The binder covers a broad surface on the sliding clamp C-terminal domain-containing protein from Chromatiales bacterium, spanning exposed strand edges, a helix face and a proline-rich loop. It is a 63-residue minibinder built from five strands.

Target sequence: MKNILAKSAVTEDFINEFAIYDLPEFLNLVTSETFLGGEYTFNEDFVSLEKERAQSTYYYADPSTIVSPPEKPISMPNIDIDFDLEEPDLATIRNMSSILANPDVVVKSEAGKDIVVSVLDKKDPTSKVFNLRVGDGNGDTFTMYFKIENLKLLKGNYKVYISSQAISKFCHEDIDLTYWISLEPDSIYNGEE

Starting binder: RRRRITVTAKLESHNDKMAIFRGKDQDGDNAIVILRLRPDGTMTKTIFNLDTEEMVIYTFRRI

Every structure and every change in binding described here comes from computation, and none has been confirmed by measurement. Each mutant is made from, and compared with, the incumbent, the best design so far. Mutations are always in the binder, and target residues are marked as such.

## Mutant 1

D16K changes a loop residue grazing target L23, P24 and L27. F21G removes a ring from target Y40 and F42, and F48L replaces one against target M76 and I167. Is this mutant predicted to bind more tightly or more loosely?

More loosely, with no reliable pose. Losing aromatic packing is a plausible cause, but the mutations cannot be separated.

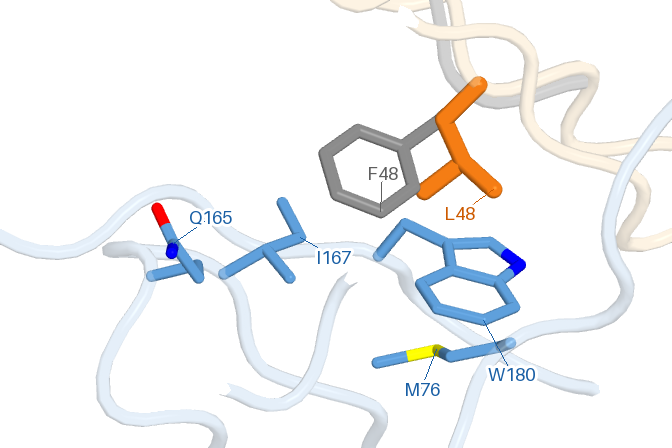
F48L near target M76, Q165, I167 and W180, with the old side chain gray, the new one orange and target residues blue. Here and below, any dashes link polar atoms that lie close in one sampled model; the text follows the consensus of the predictions, so the two can differ.

## Mutant 2

K10Y changes a residue skimming target G37, G38 and Y40, and M43W one against target Y21 and Y60. E53K reverses a charge paired with target K169. Does the mutant retain less predicted affinity?

No, about the same. Y10 hydrogen-bonds to target E39, W43 meets target I20, L23 and Y60, and K53 keeps its backbone bond to target M76. The salt bridge may be dispensable, or its loss offset.

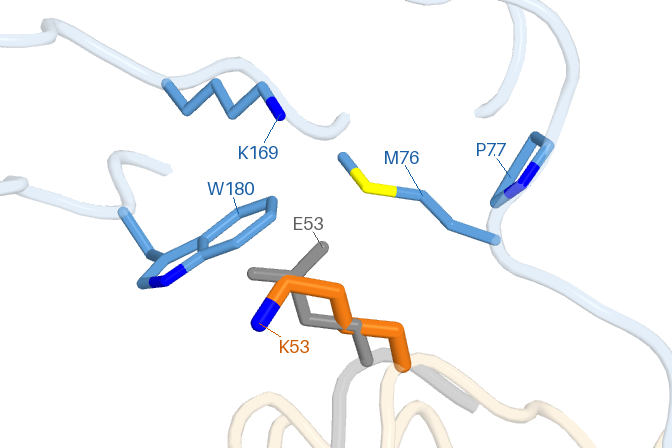
E53K with target M76, P77, K169 and W180.

## Mutant 3

F21I replaces the ring against target Y40 and F42, while E53H removes the partner of target K169. Good idea or bad idea for binding?

Bad idea: predicted binding drops sharply, and no pose is convincing. Since mutant 2 tolerates losing the salt bridge, suspicion leans toward F21I.

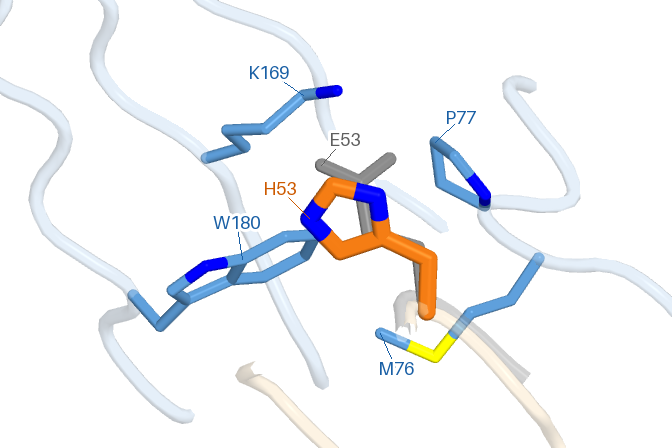
E53H, laid onto the earlier design's pose, with target M76, P77, K169 and W180.

## Mutant 4

F60Y adds a hydroxyl to the strand 5 ring resting on target Y60. Is modelled binding tighter or looser?

Neither; it roughly matches the incumbent. The tyrosine also reaches target A61, while binder Y58 loses packing on target E44. Either ring seems to fit.

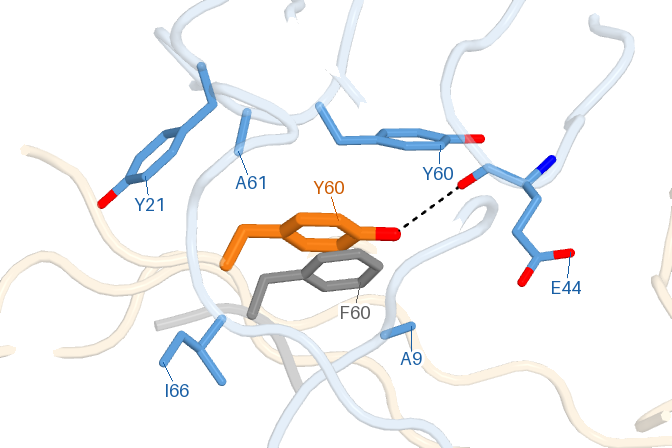
F60Y with target A9, Y21, E44, Y60, A61 and I66.

## Mutant 5

D16S removes the loop charge at the fringe of target L23, P24 and L27. Does the mutant hold less computed affinity?

No, it holds about as much. Serine only brushes target P24 and L27, suggesting that this position contributes little.

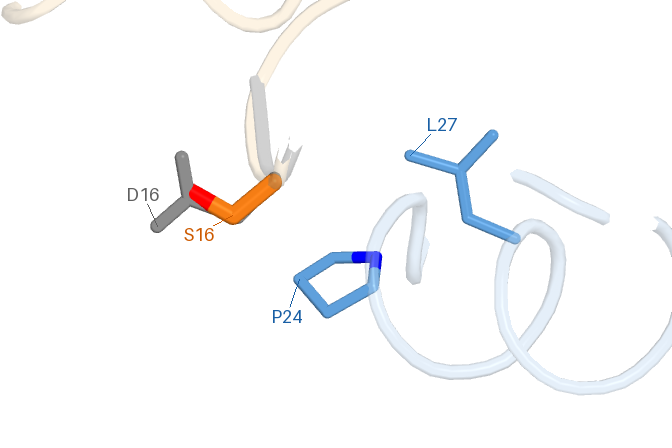
D16S with target P24 and L27.

## Mutant 6

R22N shortens a strand 2 side chain that hydrogen-bonds to the backbone of target W180. Is that a good idea?

No, predicted binding drops and the pose becomes uncertain. Asparagine probably lacks the reach to make arginine's bond.

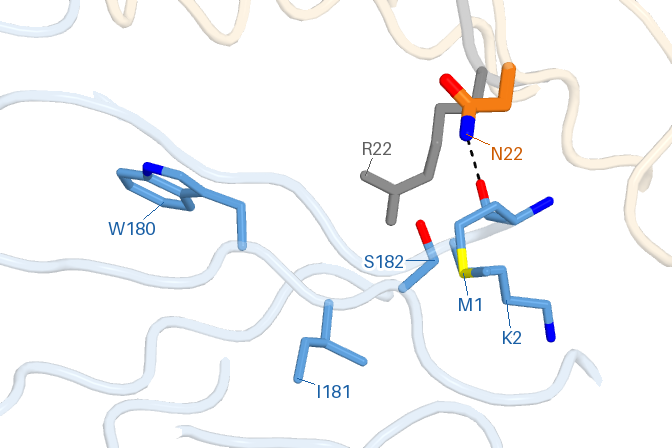
R22N with target M1, K2, W180, I181 and S182.

## Mutant 7

V33S puts a polar group where valine meets target F42, and M43V shortens the side chain against target Y21 and Y60. Should we expect a tighter or a looser binder?

A looser one is predicted, without a dependable pose. Both mutations withdraw nonpolar surface from aromatic partners, so either could be responsible.

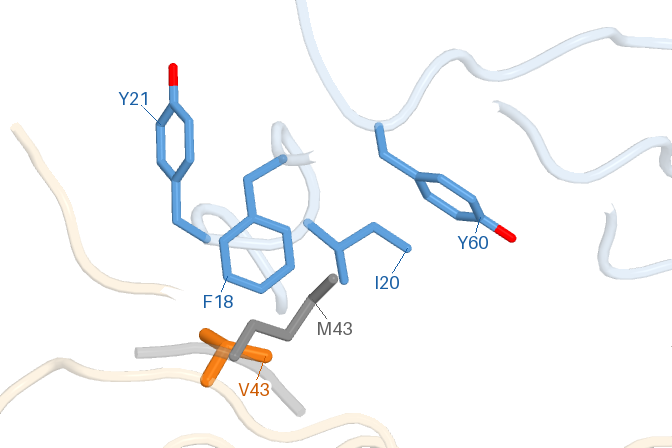
M43V with target F18, I20, Y21 and Y60.

## Mutant 8

F21I again replaces the ring on target Y40 and F42, now alongside F60L, which replaces the ring on target Y60. Does less predicted affinity remain?

Yes, far less, and the binder finds no trustworthy pose. Every mutant lacking F21 has lost ground, hinting that this ring matters, although it is never changed alone.

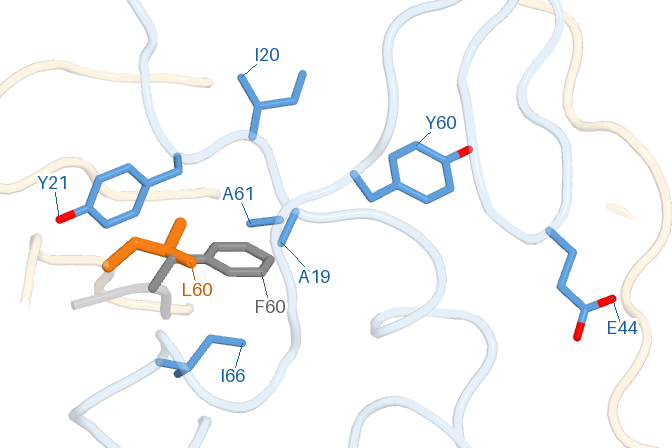
F60L with target A19, I20, Y21, E44, Y60, A61 and I66.

## Mutant 9

Along strand 5, M55A trims a side chain against target I74 and Q165, V56L enlarges one against target P70 and P73, and F60Y alters the ring on target Y60. Good or bad for binding?

Good: predicted affinity rises, and this becomes the incumbent. A55 keeps the backbone bond to target I74 and touches target M76, L56 rests on target P73, and Y60 adds target A61. F60Y alone is neutral, so the gain probably involves position 55 or 56.

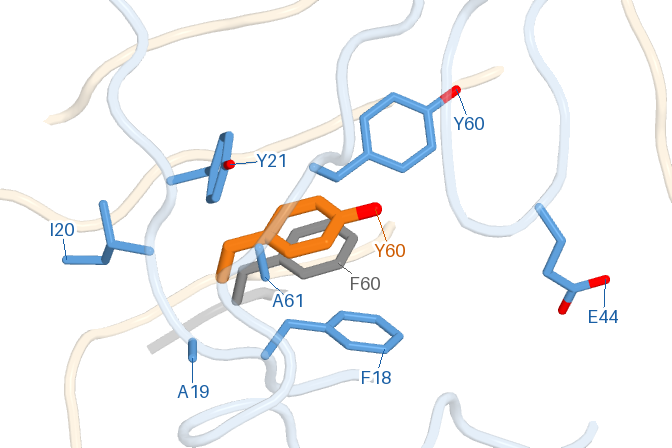
F60Y with target F18, A19, I20, Y21, E44, Y60 and A61.

## Mutant 10

L50A shrinks a loop residue that leans on target W180 and hydrogen-bonds to it through the backbone. Is the modelled complex tighter or looser?

Much tighter, and L50A is carried forward. Alanine still touches the tryptophan, though the hydrogen bond goes. Binder R2, T46 and E54 gain packing on target P70, M76 and I74, respectively, while some packing on target I167 and F42 is lost. The smaller side chain may let the binder settle closer to the proline-rich loop.

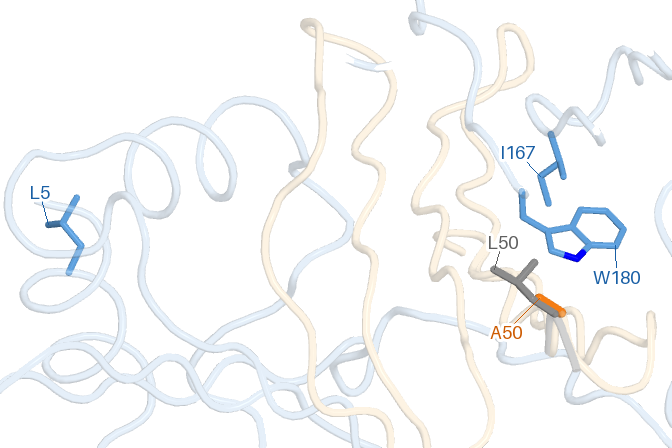
L50A with target L5, I167 and W180.

## Mutant 11

K17R keeps the charge on a loop residue that hardly reaches target L23. Does the mutant retain less predicted affinity?

No, about the same, so the incumbent stays. Arginine forms a salt bridge with target E193, but a pair so near the chain's end may be too mobile to add much.

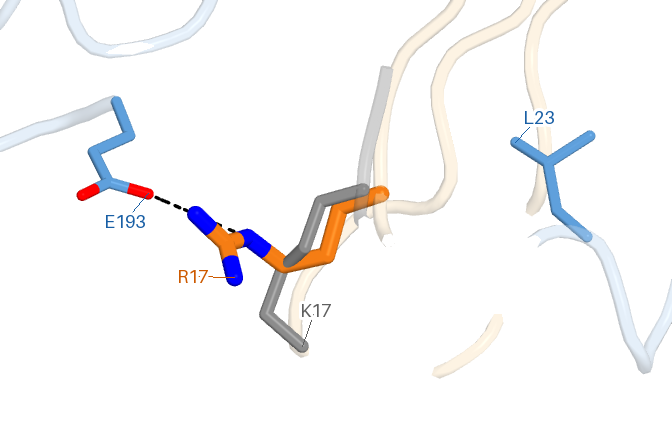
K17R with target L23 and E193.

## Mutant 12

A55R changes the alanine that touches target M76 and pairs with the backbone of target I74. Good idea or bad?

Bad: computed binding falls steeply, leaving no credible pose. Methionine fits here in the starting design, so the likely trouble is a bulky charged group among nonpolar neighbors, rather than length alone.

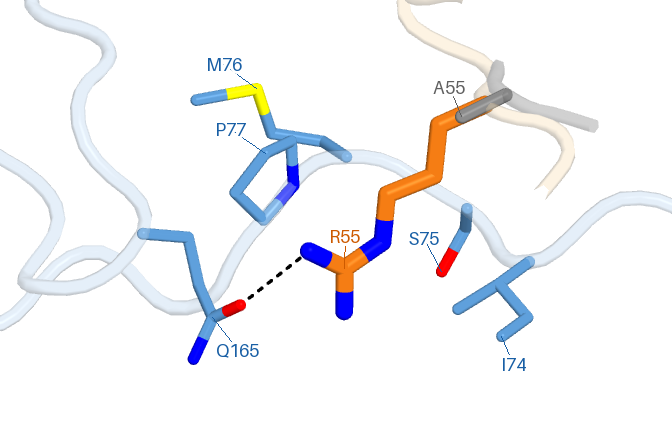
A55R with target I74, S75, M76, P77 and Q165.

## Mutant 13

A9V enlarges a strand 1 residue backbone-paired with target Y40. F48Y adds a hydroxyl to the ring among target M76, P77, I167 and W180. Is predicted binding tighter or looser?

Far looser. V9 adds packing on target Y40 and F42, while Y48 loses target P77, and binder R2 and E54 slip off the proline-rich loop. Crowding by valine or a hydroxyl in a greasy pocket could each explain it.

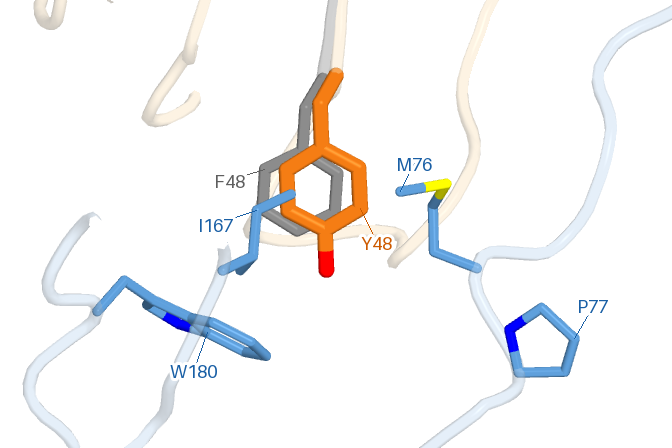
F48Y with target M76, P77, I167 and W180.

## Mutant 14

T8V changes a residue against target E39, N15S one against target P185, and A55S the alanine on target M76. Does the mutant keep less modelled affinity?

Yes, much less. V8 keeps its contact, S15 only grazes target P185, and S55 shifts its packing to target I74. Binder R2, T46 and E54 lose the packing gained in mutant 10, which may matter, though no single mutation can be blamed.

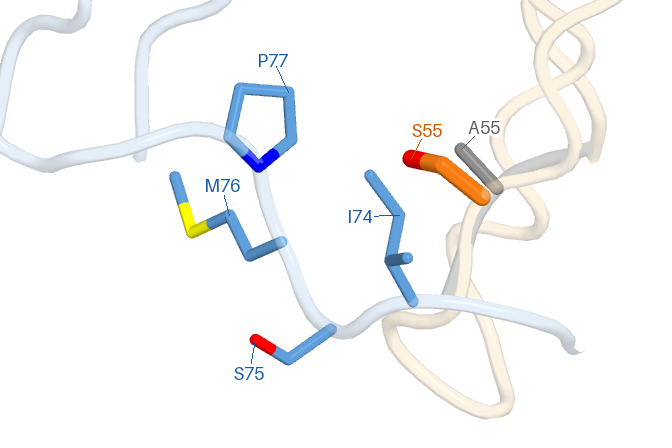
A55S with target I74, S75, M76 and P77.

## Mutant 15

A55G removes the methyl on target M76, Y60R replaces the ring against target Y60, A61, T65 and V67, and R62I changes a residue on target Y21. Are these good ideas for binding?

Not together: predicted binding drops heavily. R60 gains a salt bridge with target D45 and I62 still meets target Y21, but G55 keeps only its backbone bond, and binder Y58 loses its hydrogen bond to target E44. The new charge pair apparently cannot repay the losses.

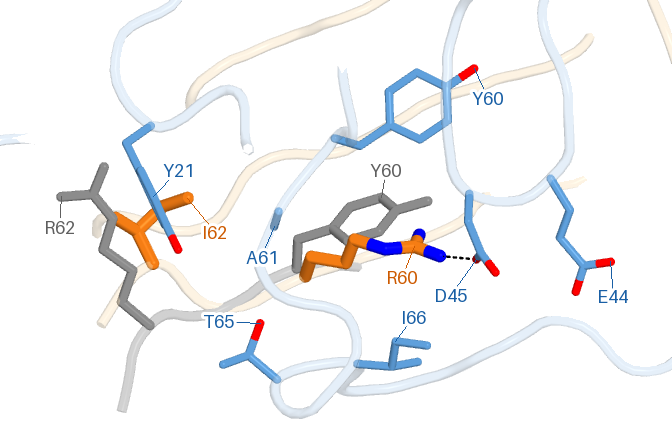
Y60R and R62I with target Y21, E44, D45, Y60, A61, T65 and I66.

## Mutant 16

T6I removes a loop residue's hydrogen bond to target N43, and A19L enlarges a strand 2 residue just short of target L23 and L27. Is the predicted result tighter or looser?

Tighter, and both mutations join the incumbent. I6 makes only glancing contact, whereas L19 nestles against target L23, F26, L27 and V30. Filling this hydrophobic helix face is the likelier source of the gain, though neither mutation is tried alone.

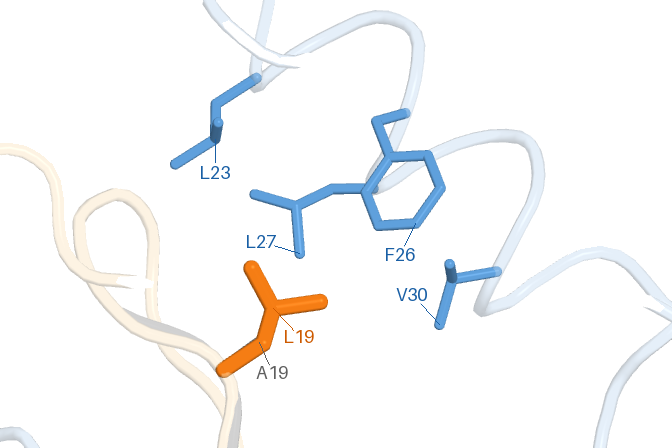
A19L with target L23, F26, L27 and V30.

## Mutant 17

M18F puts a ring where methionine lies on target P185. Does less computed affinity remain?

Yes, it is lower. Phenylalanine still meets the proline, while binder R2 loses its salt bridge with target E44. The local contacts offer no clear explanation.

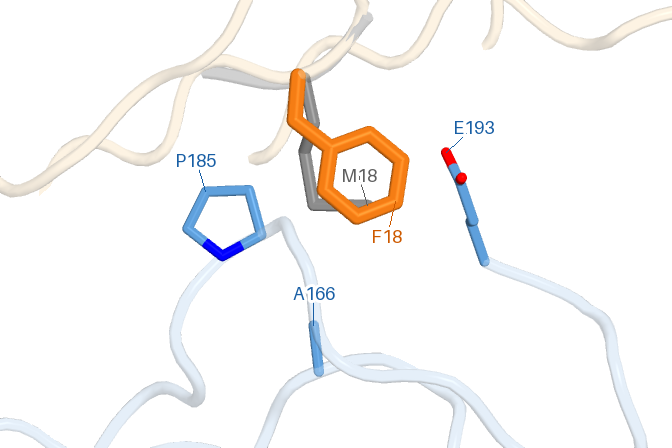
M18F with target A166, P185 and E193.

## Mutant 18

K45H replaces a strand 4 lysine that lies on target Y60 and hydrogen-bonds to the backbone of target E44. Good idea or bad?

Bad: predicted affinity falls a long way. Histidine keeps the packing but loses the bond, and binder Y58 also lets go of target E44. The shorter, largely uncharged side chain probably cannot support this polar cluster.

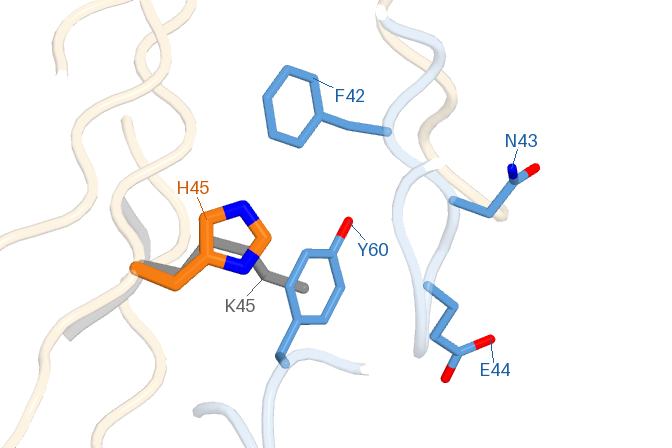
K45H with target F42, N43, E44 and Y60.

## What the predictions favor

The best design is mutant 16, carrying T6I, A19L, L50A, M55A, V56L and F60Y. It has a confident modelled interface and is predicted to bind far better than the start.

Final binder: RRRRIIVTAKLESHNDKMLIFRGKDQDGDNAIVILRLRPDGTMTKTIFNADTEEALIYTYRRI

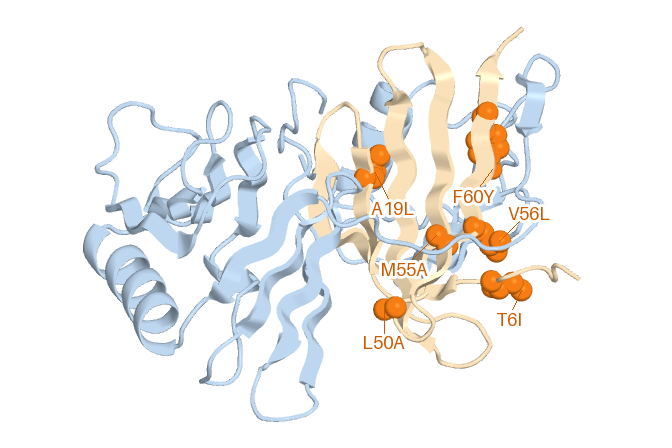
The final complex, with the target pale blue, the binder pale orange and side chains that differ from the start as orange spheres.

The predictions favor backbone pairing on both sides of the binder: V7 and A9 with target F42 and Y40, and strand 5 with the target's stretch from S64 to M76. They favor nonpolar side chains on the target's hydrophobic patches: L19 on the helix face, F21 on target Y40 and F42, F48 by target M76 and I167, and phenylalanine or tyrosine at 60 against target Y60. Much of that evidence comes from combined mutations.

The clearest single mutations support alanine at 50 beside target W180, methionine over phenylalanine at 18, and long hydrogen-bond donors at 22 and 45 that reach the backbone of target W180 and E44. Alanine suits position 55, where arginine is best avoided and serine and glycine appear only in losing mutants. Loop positions 16 and 17 tolerate the changes tried, and neither new salt bridge comes with a predicted gain.